# Designing a minibinder against a glutaredoxin domain-containing protein

Target, a glutaredoxin domain-containing protein: MINTDSSAHLQCFPSEVISLYMGPSASRATVYTLPDCPKCDELKRWLSEEGVEFDVRAFDTETQMEFIMKNMFGNPPILERGDLLAPSEELFSGEALDEVKAKEVLGFGEA

Starting binder: PSPLSRARKEELNRRFRRLVERLLDAEDLDEAEREEIIEELREILEELMGEPLDPKEFKRLIERFLARRRARRG

Predicted complex (target, then binder):
């Protein structure tokens, strides 16, 4: 509660500007993964570095069916938060994580 | 086997959704019709996933999946 001068700016965190936001973005992020999956490992590593809390679920036949019902195409890793969803094909350019896209799925870049 | 084209994936996805909805909506399907639809769902998923699905295991899985979706409908 003590607000010292430099940290109060929160420029790395725009949520203060949109504090009137009452959205359900309190949902935890979920990463759907496969065994022996370097891209899955990289996404999890990046999320940890960013301080994002997330759950890990196995990508199995049942989750594939759930994604088909949502009309989502793509392979693991799949990042999901609330209503936002992206498969590895959107999250990675080659082997490199597209951090902008990942942040969009997490809701960091939206009002 | 060749990678699936985007158009083929979209067609298989749409067909899968339609068949699942038919299983959810139709209470009067006879057992033979139901089994045919379930087998087609298995074949669609095998093609989309690129790996075999055991018919007995898939049947248990799809029944659980359908039950879960019926509960969501209320």
């Amino acid at each position: 509660m003590i607000n010292t001068d430099s940290s109060a700016h929160l420029q790395c965190f725009p949520s203060e500007v949109i504090s009137l936001y009452m959205g359900p973005s309190a949902s935890r992020a979920t990463v759907y993964t496969l065994p022996d999956c370097p891209k899955c490992d990289e996404l999890k590593r990046w999320l940890s570095e960013e301080g994002v809390e997330f759950d890990v679920r196995a990508f199995d036949t049942e989750t594939q069916m759930e994604f088909i019902m949502k009309n989502m195409f793509g392979n693991p890793p799949i990042l999901e938060r609330g209503d936002l969803l992206a498969p590895s094909e959107e999250l990675f350019s080659g082997e490199a994580l597209d951090e902008v896209k990942a942040k969009e799925v997490l809701g960091f870049g939206e009002a | 086997p060749s990678p699936l084209s985007r158009a083929r994936k979209e067609e298989l996805n749409r067909r899968f959704r339609r068949l699942v909805e038919r299983l959810l909506d139709a209470e009067d399907l006879d057992e033979a019709e139901r089994e045919e639809i379930i087998e087609e769902l298995r074949e669609i998923l095998e093609e989309l996933m690129g790996e075999p699905l055991d018919p007995k295991e898939f049947k248990r899985l799809i029944e659980r999946f359908l039950a879960r979706r019926r509960a969501r409908r209320g």

All structures and outcomes here are computed predictions, untested by experiment.

## Trial 1: Met49Ile

Does Met49Ile tighten or loosen the modelled complex?

Result: Neither, so the starting design remains the running best. Met49, in the binder's second helix, rests against the target's Thr61 and Gln64. The shorter, branched isoleucine keeps only Gln64, at no apparent cost.

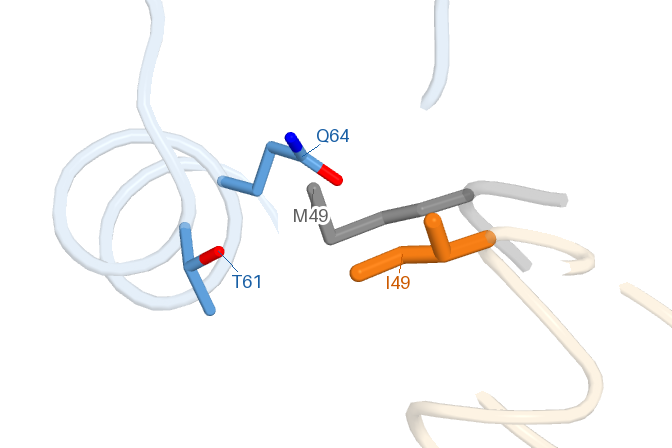
Met49Ile beside target Thr61 and Gln64, with the old side chain gray, the new one orange and target residues blue. Here and below, any dashes link polar atoms that lie close in one sampled model; only those that persist from model to model count as bonds in the text.

## Trial 2: Glu10Met/Phe16Leu/Arg68Lys

Is Glu10Met/Phe16Leu/Arg68Lys predicted to improve or spoil binding?

Result: It spoils predicted binding and is dropped. In the binder's first helix, Phe16 spans the target's Met65, Ile68 and Met69, whereas leucine reaches only Ile68. Binder Met10 merely grazes target Phe73, which glutamate lay against. Binder Lys68 preserves the salt bridge to target Glu62, but binder Arg72 loses its bridge to target Glu66. Thinner hydrophobic coverage is a plausible cause, though no mutation is tested alone.

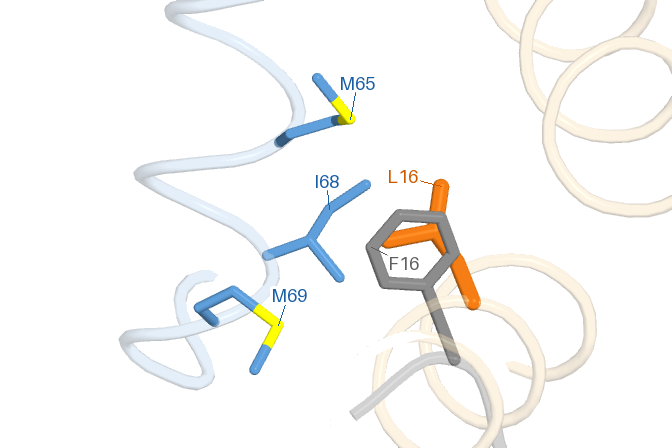
Phe16Leu with target Met65, Ile68 and Met69.

## Trial 3: Met49Pro/Ile62Gly/Phe65Met

Does Met49Pro/Ile62Gly/Phe65Met hurt or help computed binding?

Result: It hurts badly, and the variant cannot be placed reliably on the target. In the starting binder's third helix, Phe65 covers the target's Met65, Glu66 and Met69, while Ile62 brushes target Met65. Removing that ring could matter, as could putting proline and glycine, both poor helix formers, into the second and third helices.

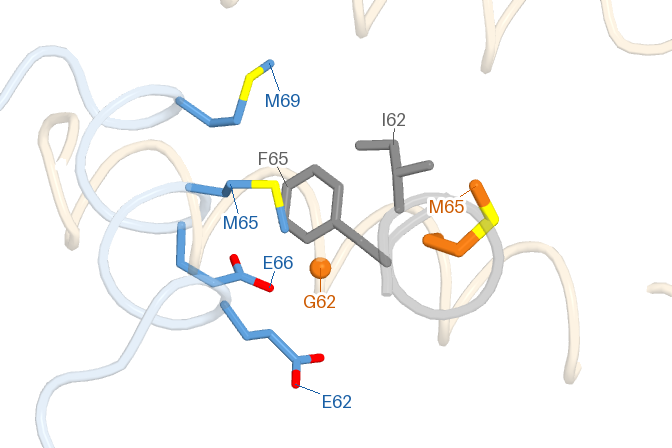
Phe65Met and Ile62Gly, laid onto the earlier design's pose, with target Glu62, Met65, Glu66 and Met69.

## Trial 4: Asn13Met/Leu48Met/Arg68Lys

Does Asn13Met/Leu48Met/Arg68Lys make the modelled complex tighter or looser?

Result: Tighter, and this becomes the running best. Asn13, in the binder's first helix, touches the target's Ile68 and Phe73; methionine adds the target's loop residues Asn71 and Met72. In the second helix, binder Leu48 only skims target Ile68, whereas methionine settles against it and Phe73. Binder Lys68 keeps the bridge to target Glu62, while binder Glu10 leaves Phe73. Long, flexible, nonpolar side chains plausibly suit this greasy patch, but the gain belongs to the mutations as a group.

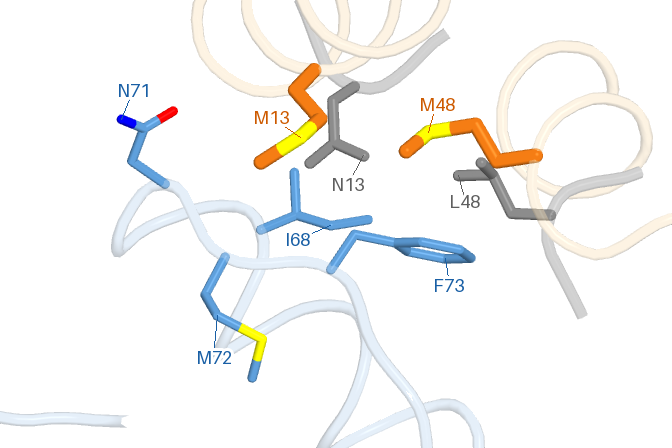
Asn13Met and Leu48Met with target Ile68, Asn71, Met72 and Phe73.

## Trial 5: Met13Ala/Arg69Asn/Arg72Ala

Should Met13Ala/Arg69Asn/Arg72Ala be expected to improve binding or spoil it?

Result: It is expected to spoil it. Binder Ala13 retains only target Phe73. The third helix loses the salt bridges from Arg69 and Arg72 to target Glu66, along with Arg69's contact with target Met69. Binder Lys68 picks up Glu66 but also nears the like-charged target Arg57. Lost packing and altered charge pairing could both contribute.

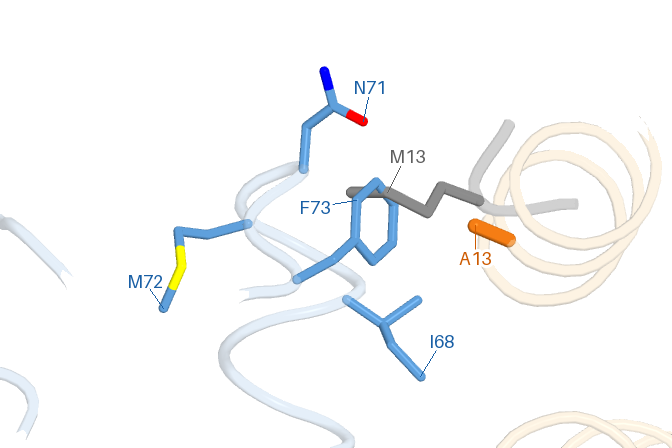
Met13Ala with target Ile68, Asn71, Met72 and Phe73.

## Trial 6: Phe58Lys/Leu61Ile/Phe65Tyr

In the prediction, does Phe58Lys/Leu61Ile/Phe65Tyr help or hurt binding?

Result: It hurts predicted binding. In the binder's third helix, Phe58 and Leu61 both lean on target Met65, and neither replacement does. Lys58 just brushes target Thr61, and Ile61 meets target Thr61 and Glu62. Binder Tyr65 keeps phenylalanine's contacts, but binder Arg69 loses its bridge to target Glu66. Uncovering the target's hydrophobic Met65 may explain the decline.

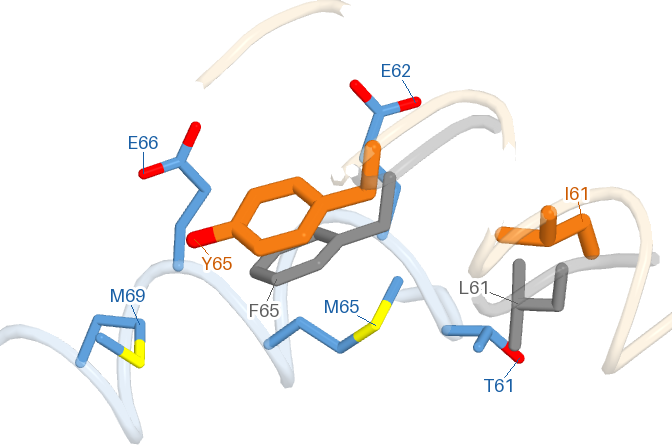
Phe65Tyr and Leu61Ile with target Thr61, Glu62, Met65, Glu66 and Met69.

## Trial 7: Arg17Lys

Does Arg17Lys tighten or loosen the computed complex?

Result: It loosens the computed complex. Arg17, in the binder's first helix, lies along the target's Ile68, Met69 and Asn71, hydrogen bonding to Asn71 and the Ile68 backbone. Lysine keeps the charge and the Asn71 bond but loses the backbone bond and the packing against Asn71. Arginine's broad guanidinium group probably bridges these partners as a single amine cannot.

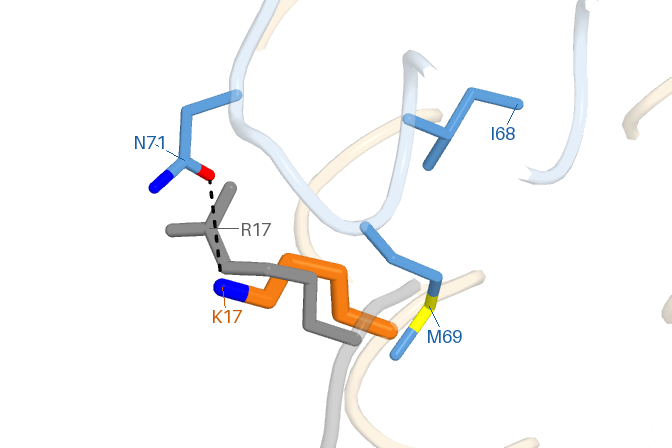
Arg17Lys with target Ile68, Met69 and Asn71.

## Trial 8: Phe16Met/Leu45Phe/Ile62Leu

Is Phe16Met/Leu45Phe/Ile62Leu predicted to improve or spoil binding?

Result: It spoils predicted binding severely, leaving no trustworthy binding arrangement. In the running best, binder Phe16, Leu45 and Ile62 converge on target Met65, one from each helix. All the replacements are hydrophobic, which suggests that shape matters here too.

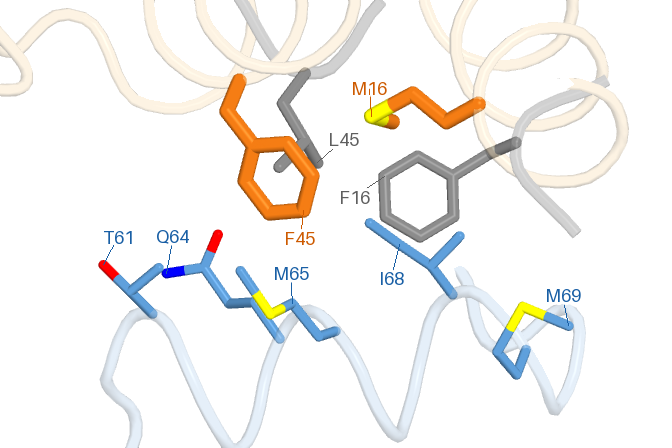
Leu45Phe and Phe16Met with target Thr61, Gln64, Met65, Ile68 and Met69.

## Trial 9: Lys9Gln/Met13Ala/Met48Tyr

Does Lys9Gln/Met13Ala/Met48Tyr hurt or help modelled binding?

Result: It hurts modelled binding. Binder Gln9 only grazes target Phe73, where lysine made firm contact. Binder Ala13 gives up target Asn71 and Met72, and binder Tyr48 keeps target Ile68 but loses Phe73. Elsewhere, binder Arg6 and Glu10 reach Phe73 and binder Met49 reaches target Thr61, while binder Ile62 leaves target Met65. The new contacts apparently cannot make up for those lost.

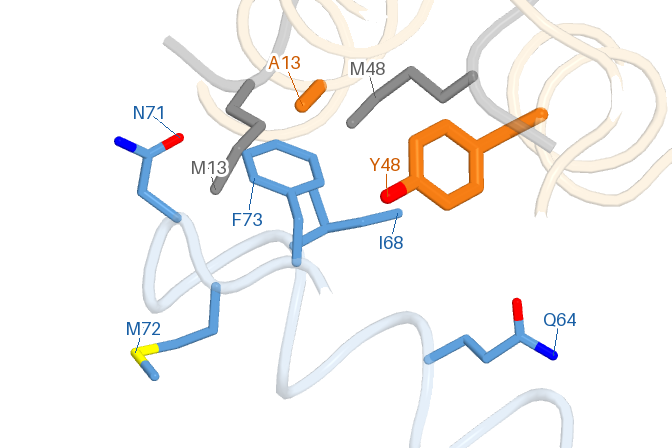
Met13Ala and Met48Tyr with target Gln64, Ile68, Asn71, Met72 and Phe73.

## Trial 10: Met49Ile

With Met49Ile made on the running best, is the modelled complex tighter or looser?

Result: Tighter, and the mutation is carried forward. Binder Met49 now lies against target Phe73, and isoleucine does the same, so the contacts do not explain the gain. A stiffer side chain may suit the ring. The same mutation is neutral in trial 1, where it faces target Gln64, so its value seems to depend on its surroundings.

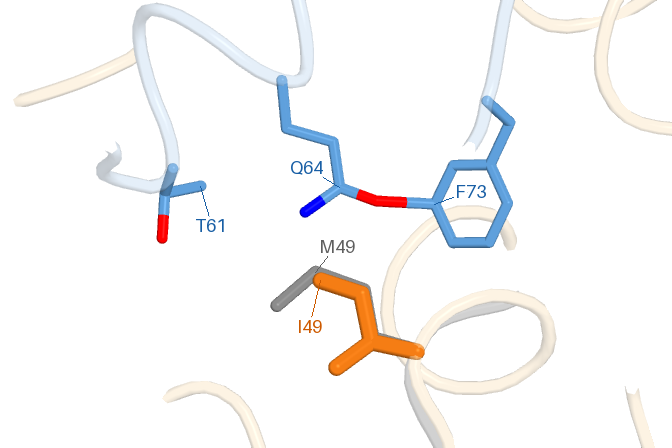
Met49Ile with target Thr61, Gln64 and Phe73.

## Trial 11: Leu45Ala

Should Leu45Ala be expected to improve binding or spoil it?

Result: It is expected to spoil it. Leu45 reaches from the binder's second helix to target Met65, while alanine makes no lasting contact. Binder Arg69 also loses its bridge to target Glu66. Leucine probably fills a space that a methyl group leaves open.

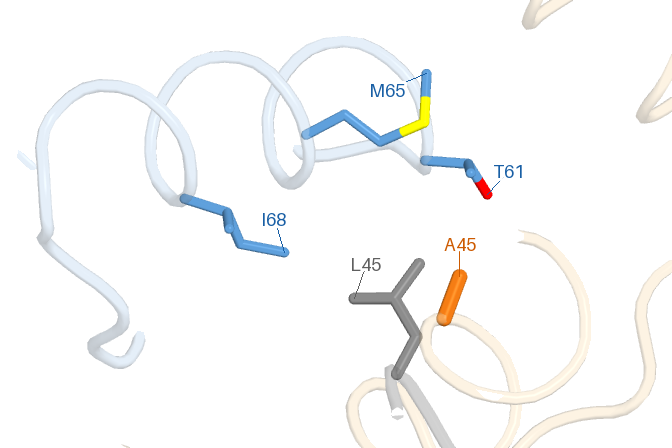
Leu45Ala with target Thr61, Met65 and Ile68.

## Trial 12: Lys9Gln/Asp25Asn/Arg72Ala

Does Lys9Gln/Asp25Asn/Arg72Ala help or hurt predicted binding?

Result: Neither, and the running best stands. Binder Gln9 rests on target Phe73 as lysine does, and binder position 25 has no stable contact either way. Binder Ala72 gives up the bridge to target Glu66. That bridge looks dispensable, perhaps because binder Arg69 pairs with the same glutamate.

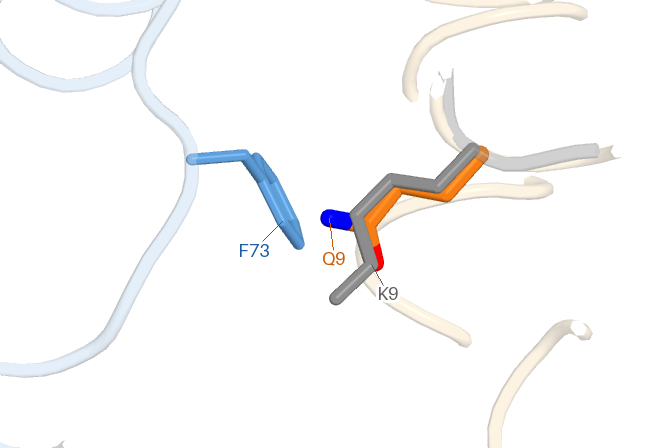
Lys9Gln with target Phe73.

## Trial 13: Arg18Ala/Arg34Gln/Ile62Met

Does Arg18Ala/Arg34Gln/Ile62Met tighten or loosen the modelled complex?

Result: Neither, so the mutations are not kept. Binder positions 18 and 34 make no sustained target contact before or after. Binder Met62 takes over isoleucine's contact with target Met65, suggesting some latitude among nonpolar side chains there.

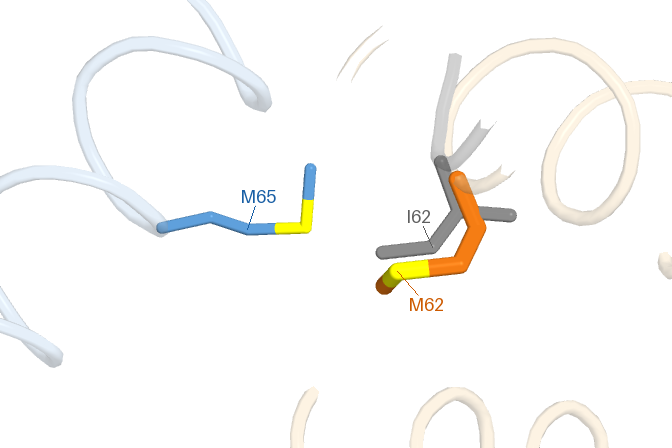
Ile62Met with target Met65.

## Trial 14: Met48Gln

Is Met48Gln predicted to improve or spoil binding?

Result: It spoils predicted binding by a wide margin. Binder Met48 sits against target Ile68 and Phe73, whereas glutamine loses Phe73 and scarcely reaches Ile68. The side chains are similar in length, so the likely problem is a polar amide in a hydrophobic spot.

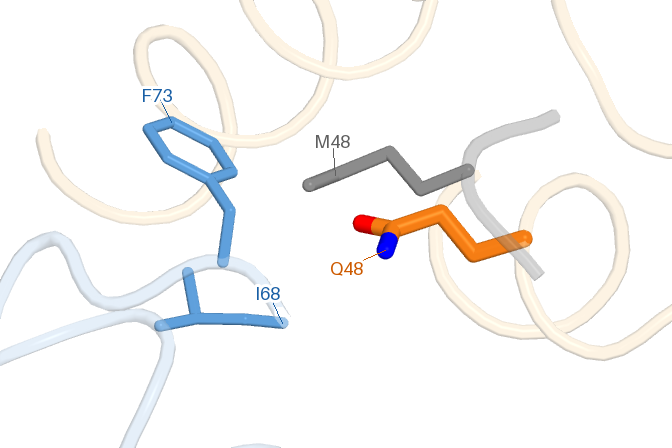
Met48Gln with target Ile68 and Phe73.

## Trial 15: Lys9Gln

Does Lys9Gln hurt or help computed binding?

Result: Neither, and lysine stays. Both side chains reach from the binder's first helix to target Phe73. The contact probably relies on their methylene groups, with no need for a positive charge.

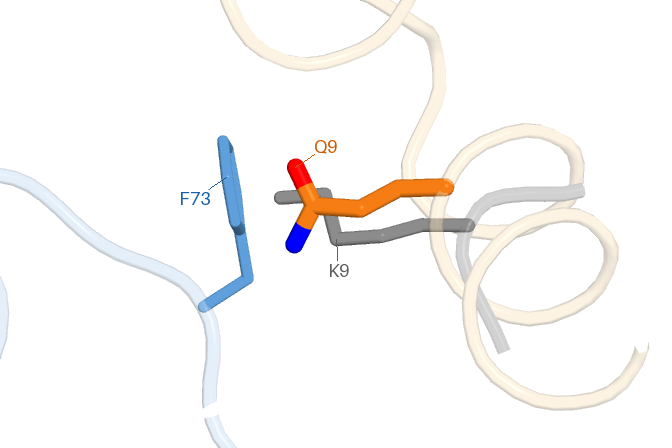
Lys9Gln with target Phe73.

## Trial 16: Val20Ile/Leu45Lys/Lys68Leu

Does Val20Ile/Leu45Lys/Lys68Leu make the modelled complex tighter or looser?

Result: Much looser, with no dependable placement of the binder. In the running best, binder Val20 touches target Met69, binder Leu45 touches target Met65, and binder Lys68 pairs with target Glu62. Putting a charge beside Met65 is a likely problem, though leucine cannot form the Glu62 bridge and the larger Ile20 may also contribute.

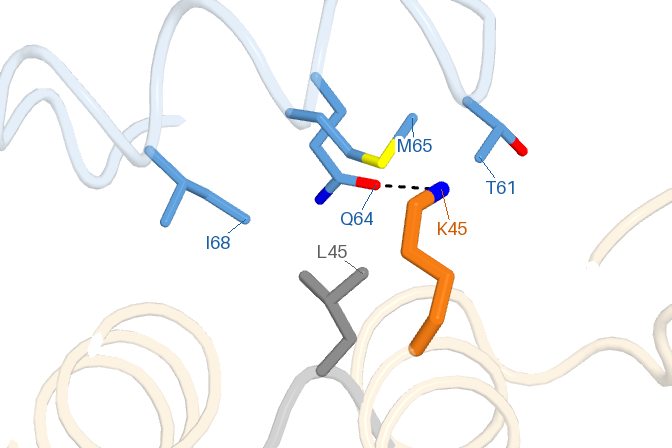
Leu45Lys with target Thr61, Gln64, Met65 and Ile68.

## Trial 17: Arg17Trp/Glu21Asn/Leu45Gln

Should Arg17Trp/Glu21Asn/Leu45Gln be expected to improve binding or spoil it?

Result: It is expected to spoil it badly, and the binder's position becomes uncertain. Tryptophan is unlikely to reproduce binder Arg17's hydrogen bonds to target Ile68 and Asn71, and binder Gln45 replaces a nonpolar partner of target Met65 with a polar one. Binder Glu21 only skims target Met69, so the other mutations are the likelier causes.

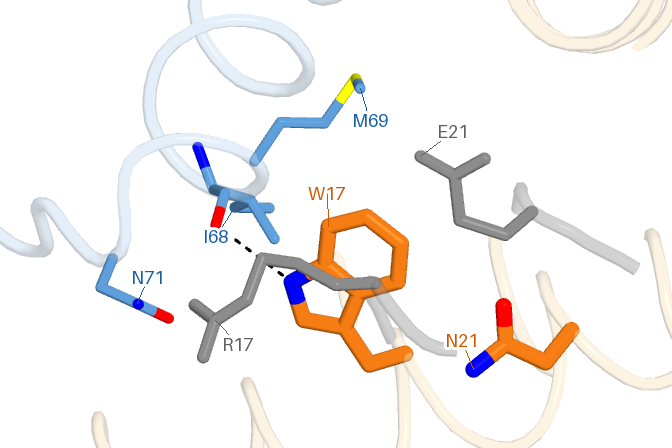
Arg17Trp and Glu21Asn with target Ile68, Met69 and Asn71.

## The final design

The overall best is the design from trial 10, carrying Asn13Met/Leu48Met/Met49Ile/Arg68Lys. It is predicted to bind better than the starting design, and its interface is modelled with confidence.

Final binder: PSPLSRARKEELMRRFRRLVERLLDAEDLDEAEREEIIEELREILEEMIGEPLDPKEFKRLIERFLAKRRARRG

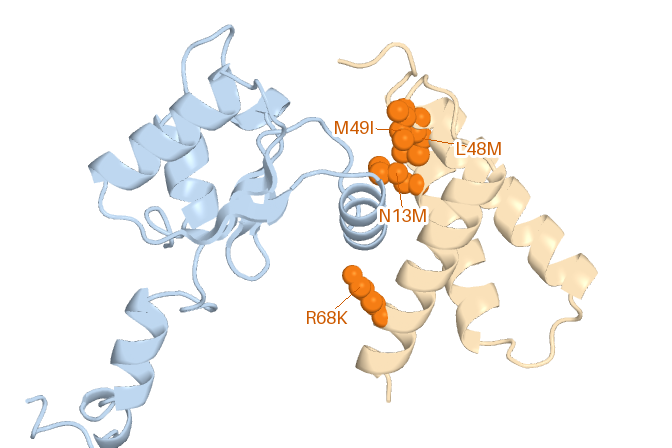
The final complex, with the target pale blue, the binder pale orange and side chains that differ from the start as orange spheres.

## What this target wants from a binder

The predictions favor close hydrophobic packing around the target's helical Met65, Ile68 and Met69, supplied by binder Phe16, Val20, Leu45, Phe58, Leu61, Ile62 and Phe65. Leucine is preferred at binder position 45, where alanine alone weakens predicted binding and every combination containing phenylalanine, lysine or glutamine fares much worse. Binder position 62 appears to accept methionine.

Toward the target's Met72 and Phe73 loop, they favor the nonpolar binder residues Met13, Met48 and Ile49, with the benefit of Ile49 seen only on the background from trial 4. Binder position 9 takes lysine or glutamine equally well.

Among polar contacts, they favor arginine at binder position 17, bonding to target Asn71 and the Ile68 backbone. Binder Arg64 and Lys68 pair with target Glu62, and binder Arg69 and Arg72 with target Glu66, although Arg72 seems expendable.

The predictions disfavor glutamine at binder position 48, a smaller side chain at 45 and even the conservative lysine at 17. On the weaker evidence of combined mutations, they also argue against alanine at 13, removing the aromatic rings at 16, 58 or 65, and placing proline or glycine in the binding helices.